Binder design against a DUF1826 domain-containing protein

An aspartate sits among leucines on a helix of our target, a DUF1826 domain-containing protein from Pseudomonadota. Its charge adjoins a largely nonpolar surface, bordered by polar loop residues. All structures here are computed, and each outcome comes from comparing predicted interfaces, with nothing measured.

Target sequence: MIAPSPSSASLTAPQPVPRPHTWSCDTPGGMVGIFEPGVQLAFYRRQPDPRIAAYLEAAVSAMHAGRSLLVQAGGAIPLDLPDRPGRAALLGDVEWITGLYTDLLGCPAAALRIEVLDKPMCPRFHVDRTGIRLTCTWRGPGTEFLDDAWANRERLGAGSGGRPDEESGLLRAGATVAHVPTFAIALLKGSLWQDNDGRGLIHRSPAIPAADAPRVMMSLDAVWER

Starting design, an 80-residue minibinder: MSRRQLLRAIQFAFRMLRRLSRLGGGRAELRDFAELLEELLEEYLARDPDDDDDDDGLSDEELAEFFAEVEYVLDQVRRR

This is the structural model for those sequences.
């Protein structure tokens, strides 16, 4: 005899988590919201710069692989990018964003990566074992993420039983996968941030529609030892 | 935010304000960071130092030097 369905309400109800969980702002100073203890994601919405968009449209086929380098706070950022109109706008944005990040954290250096991606790099939901990471997507879709109220963290990684995110029990019924907007500057808390153990933003690389490929983005991680 | 996290936010706003001032940043950006910095300072100074158990990592002398430098830079931005 099959008993009546036990409790679909427990699978559809959000769980209590510290609020706010995500923070959005329209000024770069508003990103101080990342320092609120409950916040796991803060992003600064920006209008797309048409010079950067046009540059990437013209140059992305010649960018080949991405770039990876260690940069000092306040130091030069040497990037060998294709010489096309708008290159200076992209380089200026990289310098602006890097200065913002090193000013935010006070770190002496940062690991800068520029990625050119035809396919998602990390397509499964996960949490970084890092402090605060910065990302910005200039071309293509932004990072996908979950609000903790709608996620069962025990189903991450090995807890998934090898099942896809949508089948592992990670997402509570009614959960919505959200996106960081293209061009937004996003700060993602990892599990190694002070007093954030057991937390950290649950996120994944987005699927990349063929019309938007390749996705072009940057990331920064603080480097405290040189 | 705890007192420690307020101090982090103050340091961020101050570093941004100094860098934008040196680079000739636009008046709106400078004003926005100066206003943020003033708001954060007001909140920090209104906190009872005993309300949080966080270590803010600076001695009283280091804090006094830092806040003196902050006020000097704010005064320079206000004069522009």
């Amino acid at each position: 005899m099959i008993a009546p369905s036990p409790s679909s309400a427990s699978l559809t109800a959000p769980q209590p988590v510290p609020r706010p969980h995500t923070w959005s702002c329209d000024t770069p100073g508003g990103m101080v919201g990342i320092f609120e203890p409950g916040v796991q994601l803060a992003f600064y919405r920006r209008q797309p710069d048409p010079r950067i968009a046009a540059y990437l449209e013209a140059a992305v086929s010649a960018m080949h692989a991405g770039r990876s380098l260690l940069v000092q706070a306040g130091g030069a950022i040497p990037l060998d990018l294709p010489d096309r109109p708008g290159r200076a706008a992209l380089l200026g944005d990289v310098e602006w964003i890097t200065g913002l990040y090193t000013d935010l954290l006070g770190c002496p250096a940062a690991a800068l990566r520029i990625e050119v991606l035809d396919k998602p790099m990390c397509p499964r939901f996960h949490v970084d074992r890092t402090g605060i990471r910065l990302t910005c997507t200039w071309r293509g879709p932004g990072t996908e993420f979950l609000d903790d109220a709608w996620a069962n963290r025990e189903r991450l990684g090995a807890g998934s039983g090898g099942r896809p995110d949508e089948e592992s029990g990670l997402l509570r019924a009614g959960a919505t996968v959200a996106h960081v907007p293209t061009f937004a500057i996003a700060l993602l808390k990892g599990s190694l941030w002070q007093d954030n153990d057991g937390r950290g933003l649950i996120h994944r690389s987005p699927a990349i529609p063929a019309a938007d490929a390749p996705r072009v983005m940057m990331s920064l991680d603080a480097v405290w030892e040189r | 935010m705890s007192r420690r996290q307020l101090l982090r936010a103050i340091q961020f706003a101050f570093r941004m304000l100094r860098r934008l001032s040196r680079l000739g940043g636009g008046r709106a950006e400078l004003r926005d960071f100066a206003e943020l910095l003033e708001e954060l300072l007001e909140e920090y100074l209104a906190r009872d130092p005993d309300d949080d158990d966080d270590d803010d990592g600076l001695s009283d002398e280091e804090l006094a030097e830092f806040f003196a430098e902050v006020e000097y830079v704010l005064d320079q931005v206000r004069r522009r």

The binder's first helix runs across the site. Its Arg4 and Arg8 lie near target Gln194 and Trp193, Ala9 rests on Val32 and Phe35, and Phe12 meets Val32, Leu100, Asp103 and Leu104. Binder Arg15, Met16 and Arg19 surround Asp103, while Phe33 and Leu36 of the second helix lie against target Gly29. Each round edits the best design so far, called the incumbent.

Round 1. With L20F and F33L, the binder is predicted to bind much more weakly. Binder Leu20, in the first helix, rests on target Trp96, whereas Phe20 only grazes Pro28. Binder Phe33 covers Pro28 and Gly29, but Leu33 hardly reaches Gly29. A broad ring may suit the backbone that glycine leaves exposed, although either edit could be responsible. The binder also shifts, losing hydrogen bonds to target Glu36 and Gln194 while gaining contacts at Leu105 and Asp103. The starting design remains the incumbent.

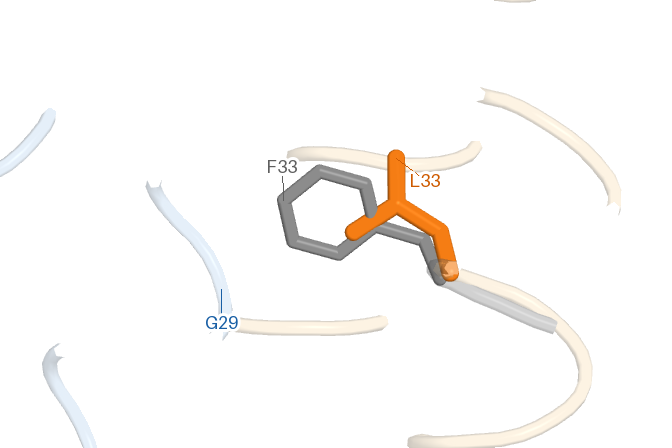
F33L near target Gly29, with the earlier binder overlaid on the variant's pose; in the close-ups, old side chains are gray, new ones orange and target residues blue. Only one of the repeated predictions is pictured each time, with dashes for its possible hydrogen bonds; the text follows the consensus of the predictions, so the two can differ.

Round 2. F12S and R15N come out behind in the prediction. Binder Ser12 touches target Leu104 and hydrogen-bonds to its backbone, but gives up the ring's contacts with Val32, Leu100 and Asp103. Asn15 keeps the arginine's hydrogen bond to the Asp103 backbone. Lost nonpolar packing at position 12 is thus the likelier cause, though the binder's Gln5 and Ala9 also leave target Phe35. Neither edit is kept.

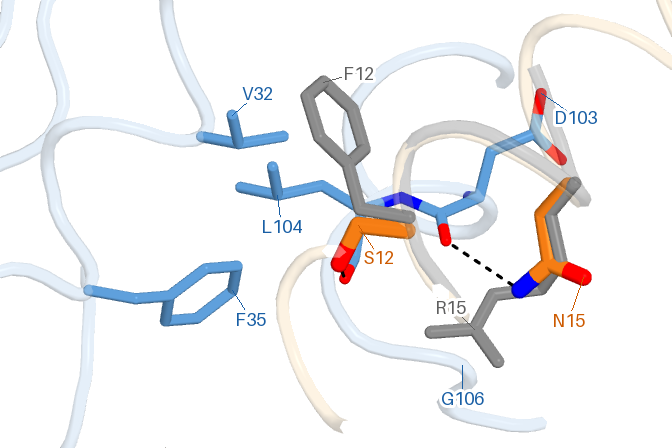
F12S and R15N among target Val32, Phe35, Asp103 and Leu104, with the earlier binder overlaid on the variant's pose.

Round 3. The pair Q5V and F12I ranks far lower and is discarded. The variant has no reliable placement, so we can reason only from the old contacts: binder Gln5 against target Phe35, and Phe12 between Val32 and the leucines. Isoleucine is nonpolar, but it may lack the ring's reach. Both new residues also branch at the beta carbon, which helices tend to disfavor.

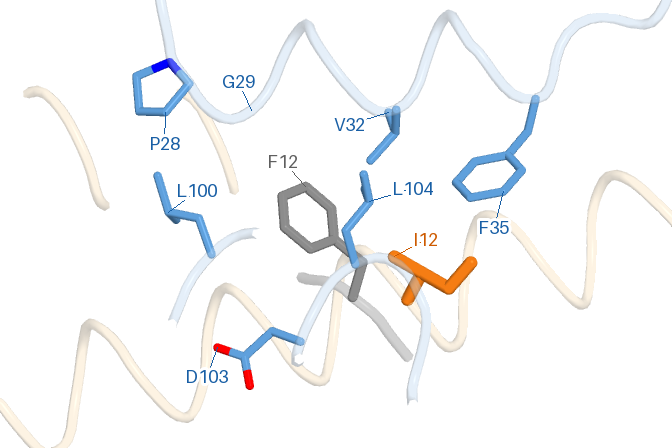
F12I with target Val32, Leu100, Asp103 and Leu104.

Round 4. After A9M and E29D, predicted binding is sharply reduced. Binder Ala9 fits against target Val32 and Phe35, where a long methionine may find too little room. Binder Glu29, in the second helix, only brushes Trp96, and aspartate keeps its charge but is a poorer helix former. The model cannot place this variant with confidence, so crowding remains a hypothesis. The incumbent stands.

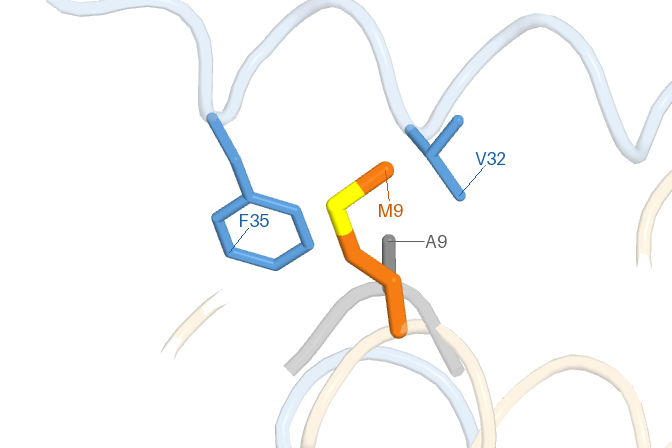
A9M beside target Val32 and Phe35.

Round 5. R15P with M16A is predicted to bind far worse, and both are dropped. In the incumbent, Arg15 hydrogen-bonds to the backbone of target Asp103, and Met16 lies against Trp96, Leu100 and Asp103. No dependable pose emerges for the variant. Proline lacks the amide hydrogen that a helix needs and probably distorts this stretch, while alanine removes most of methionine's packing surface.

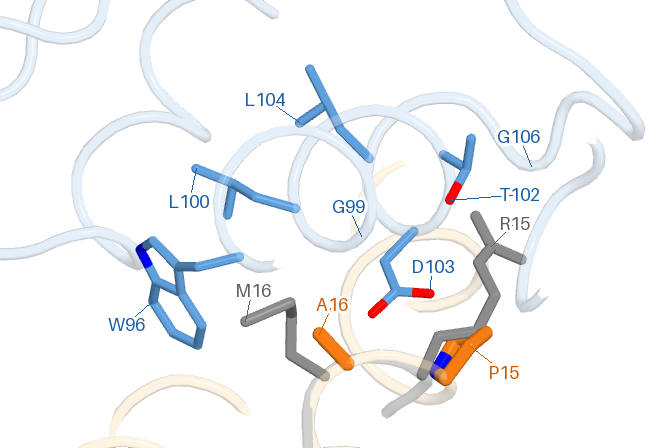
R15P and M16A near target Trp96, Leu100 and Asp103, with the variant overlaid on the earlier design's pose.

Round 6. The design carrying M16Q and L36R ranks lower. Binder Gln16 keeps methionine's contact with target Leu100 and hydrogen-bonds to Asp103, but lets go of Trp96. Arg36 still touches Gly29 but loses leucine's contact with Val32, and it brings a charge to a nonpolar patch. Binder Arg8 also moves from Trp193 toward Asp103 and Leu105. This round alone cannot separate the edits, and neither is retained.

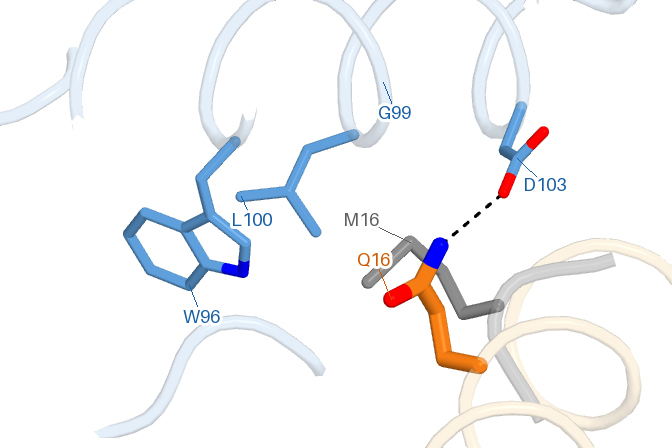
M16Q with target Trp96, Gly99, Leu100 and Asp103.

Round 7. R8Q and E29A leave predicted binding essentially unchanged. Binder Arg8 lies against target Phe35 and Trp193; the shorter Gln8 keeps Phe35 and hydrogen-bonds to Gln194. That bond may offset the lost tryptophan contact. Ala29 gives up only a glancing touch on Trp96, and binder Gln5 slips off Phe35. With no clear gain, the incumbent stays.

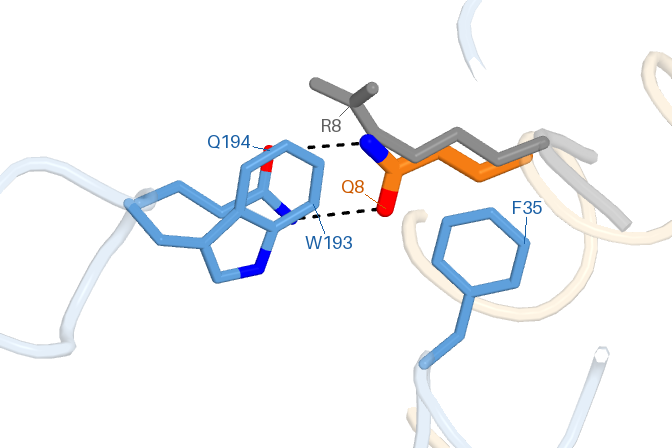
R8Q beside target Phe35, Trp193 and Gln194.

Round 8. Combining R4E and F12P puts the design far behind in the prediction. The variant's placement is uncertain, but the chemistry suggests two problems. Binder Arg4 hydrogen-bonds to target Gln194, and glutamate would bring a negative charge near the neighboring Asp195. Pro12 removes the ring from Val32, Leu100 and Leu104 and probably bends the first helix. The pair is set aside.

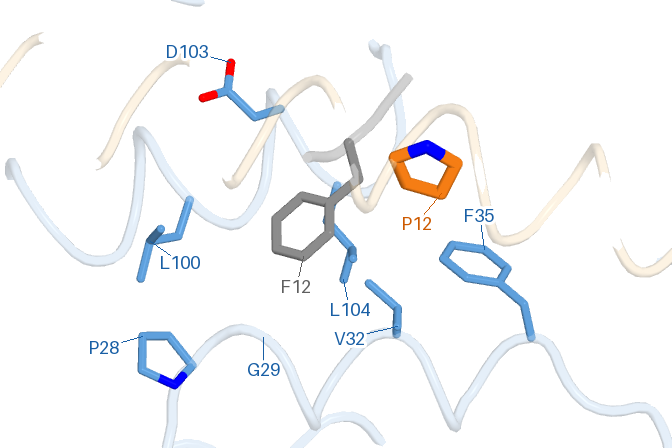
F12P with target Val32, Leu100, Asp103 and Leu104.

Round 9. R4Y and L20F give a design predicted to bind much more weakly, which is not kept. The edits put rings at opposite ends of the first helix, replacing binder Arg4 against target Gln194 and Leu20 against Trp96. Tyrosine lacks arginine's charge and flexibility. L20F also features in round 1, so it is a suspect, but it is never tested alone and there is no trustworthy pose to inspect.

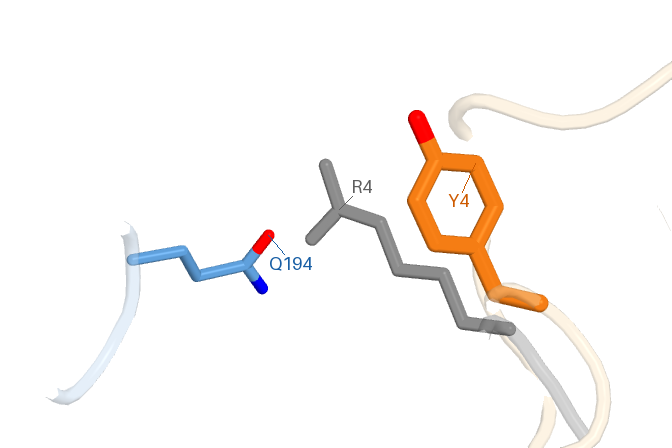
R4Y next to target Gln194.

Round 10. For R15L and L36N, predicted binding is greatly reduced. A leucine side chain cannot donate a hydrogen bond to the backbone of target Asp103, as arginine and asparagine can at binder position 15. Asn36 puts a polar amide where leucine covers Gly29 and Val32. Either mismatch could matter, and the model finds no convincing arrangement. The incumbent holds.

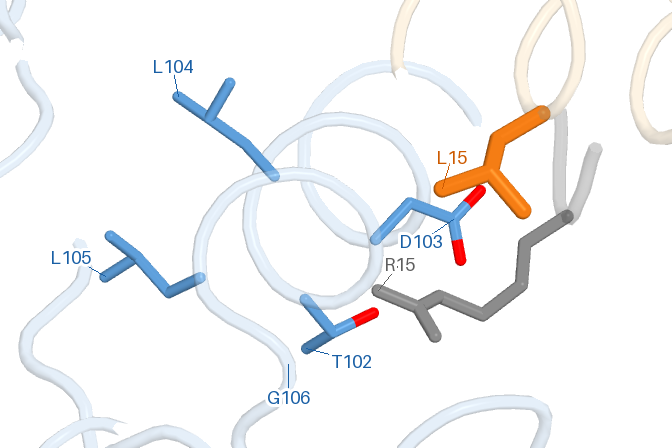
R15L near target Thr102, Asp103, Leu104 and Gly106.

Round 11. R8I together with L36H ranks far lower. Isoleucine is shorter than binder Arg8 and may not span target Phe35 and Trp193; nor can it form the side-chain hydrogen bond available to glutamine. Histidine brings a rigid, polar ring to the binder's contact with Gly29 and Val32. These remain inferences, since the variant cannot be positioned reliably. Both edits are discarded.

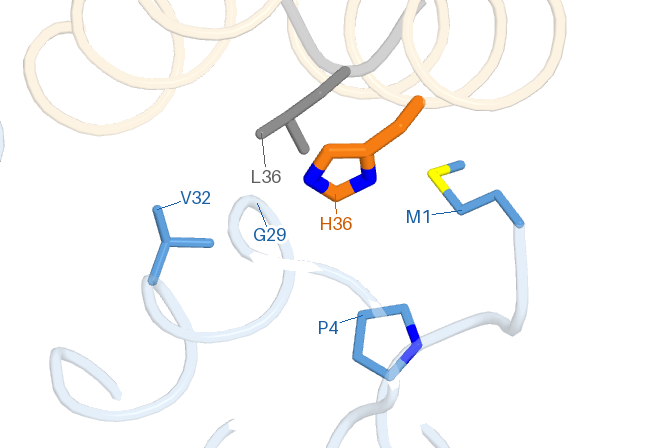
L36H with target Met1, Pro4, Gly29 and Val32.

Round 12. With Q5G and V73I, the binder is predicted to bind better. Binder Gln5 rests on target Phe35, which Gly5 only skims. Position 73, in the third helix, makes no lasting target contact with either side chain. Binder Arg8 gains a hydrogen bond to Gln194 and Arg15 reaches Gly106, while Ala9 leaves Phe35 and Leu36 leaves Val32. Removing the glutamine may let the helix settle differently, but an indirect effect of Ile73 is also possible. Both edits enter the new incumbent.

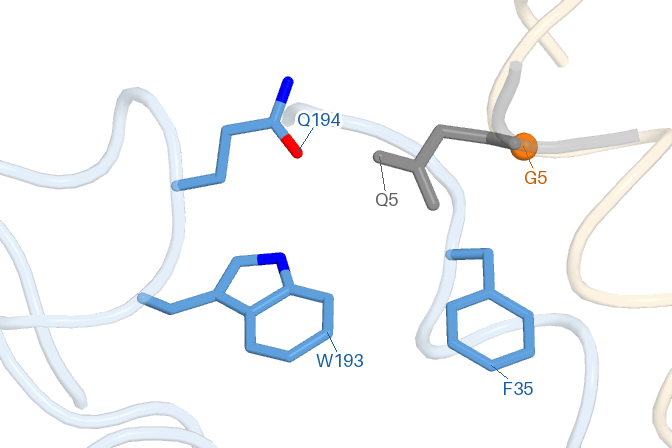
Q5G near target Phe35, Trp193 and Gln194.

Round 13. R8Q and R19F come out far behind in the prediction. The binder adopts a different pose, in which Gln8 loses arginine's contacts with target Phe35, Trp193 and Gln194. Binder Arg19 forms a salt bridge with Asp103 and a hydrogen bond to the Gly99 backbone; Phe19 instead occupies the patch of Val32, Leu100, Asp103 and Leu104 that previously holds Phe12. Because R8Q is tolerated in round 7, albeit in another background, R19F is the likelier cause. The incumbent is unchanged.

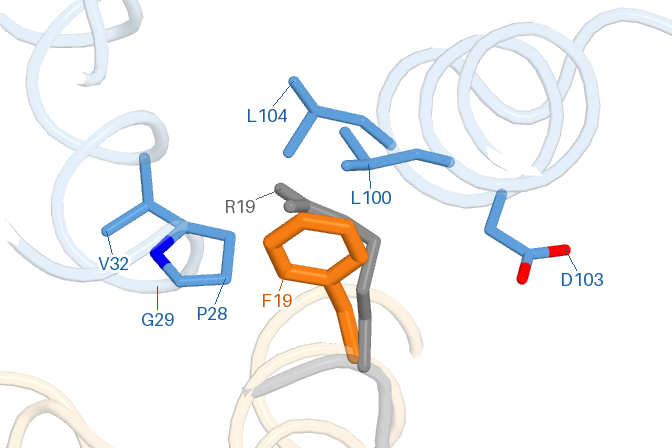
R19F among target Val32, Leu100, Asp103 and Leu104, with the earlier binder overlaid on the variant's pose.

Round 14. The edits M1L and L36T are predicted to bind much worse. At the binder's N-terminus, Met1 touches target Phe35 and Glu36 and makes a backbone hydrogen bond to Glu36; Leu1 retains only the packing against Glu36. Binder Thr36 leaves Gly29 and just brushes the target's own Met1. The pose shifts, and binder Arg8 and Arg19 lose their hydrogen bonds to Gln194 and Gly99. Shorter side chains may anchor the binder less well, and neither is adopted.

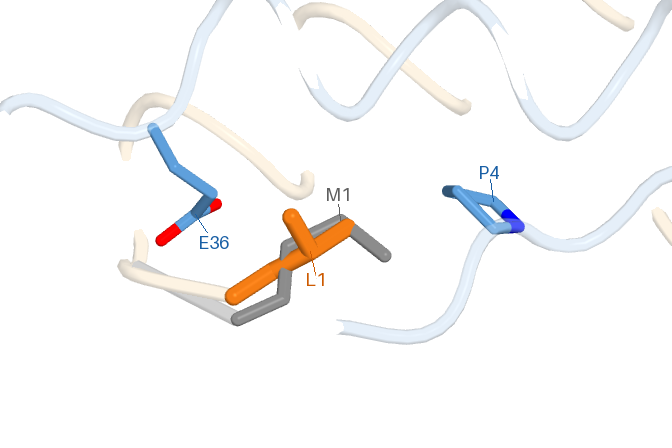
M1L near target Pro4 and Glu36, with the earlier binder overlaid on the variant's pose.

Round 15. Under R15M and L36P, predicted binding is heavily reduced. Methionine approaches the length of binder Arg15, which lies on target Asp103 and Gly106, but its side chain cannot donate the hydrogen bond. Proline replaces the leucine facing Gly29 and probably disrupts the second helix. No credible pose is available to distinguish these effects, and the incumbent remains.

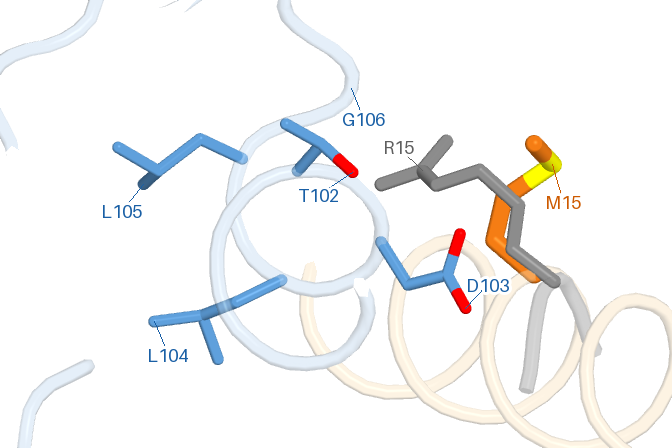
R15M near target Asp103, Leu104 and Gly106, with the variant overlaid on the earlier design's pose.

Round 16. M16Q and D56L yield a design predicted to bind more tightly. Binder Gln16 trades methionine's contact with target Leu100 for a hydrogen bond to Asp103, a natural pairing of amide and carboxylate. Binder position 56 lies in an acidic loop and has no lasting target contact before or after. Arg4 gains a salt bridge with Asp195, while Arg15 leaves Gly106 and Arg19 loses its bond to the Gly99 backbone. The recurrence of M16Q suggests that L36R is the liability in round 6, although the background differs and D56L may contribute here. Both edits are carried forward.

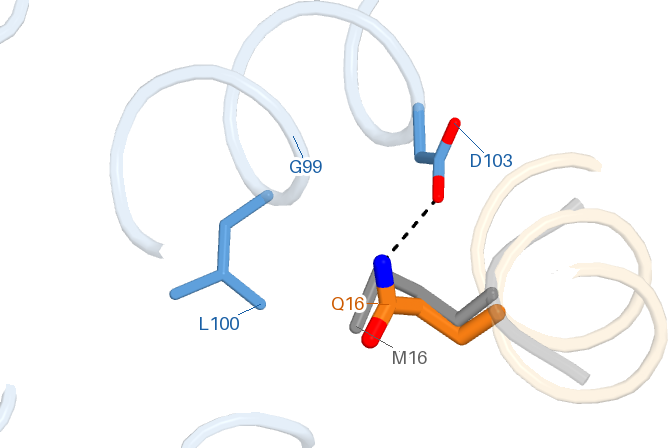
M16Q with target Gly99, Leu100 and Asp103.

The best design overall carries Q5G, M16Q, D56L and V73I. It is predicted to bind far better than the starting design, with a confidently modelled interface.

Final sequence: MSRRGLLRAIQFAFRQLRRLSRLGGGRAELRDFAELLEELLEEYLARDPDDDDDDLGLSDEELAEFFAEVEYILDQVRRR

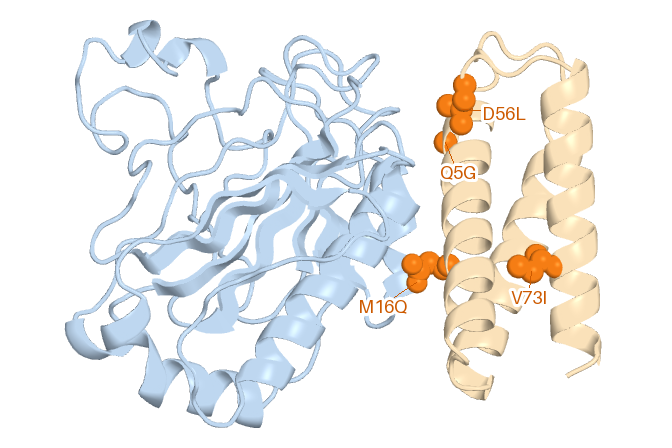
The whole final complex, with the target pale blue, the binder pale orange and side chains that differ from the start as orange spheres.

What does this target want? Since every edit comes paired, the lessons for single positions are provisional. The predictions favor an aromatic ring at binder position 12, spanning target Val32, Leu100 and Leu104, with a small Ala9 against Val32. Around target Asp103, they favor hydrogen-bond donors: Arg15 for its backbone, Gln16 alongside, and Arg19 for a salt bridge.

Toward the binder's N-terminus, the favored design has Met1 on target Phe35 and Glu36, Arg4 paired with Asp195, and little bulk at position 5. Arg8 covers Phe35 and Trp193, though glutamine appears tolerable there in the starting background. On the second helix, nonpolar Phe33 and Leu36 cover the surface around target Gly29, and every variant that replaces either ranks lower.

The predictions argue against proline in the contacting helices, nonpolar replacements for Arg15 or Arg19, a smaller residue at position 12, added bulk at 9 or 20, a negative charge at 4, and polar side chains at 36.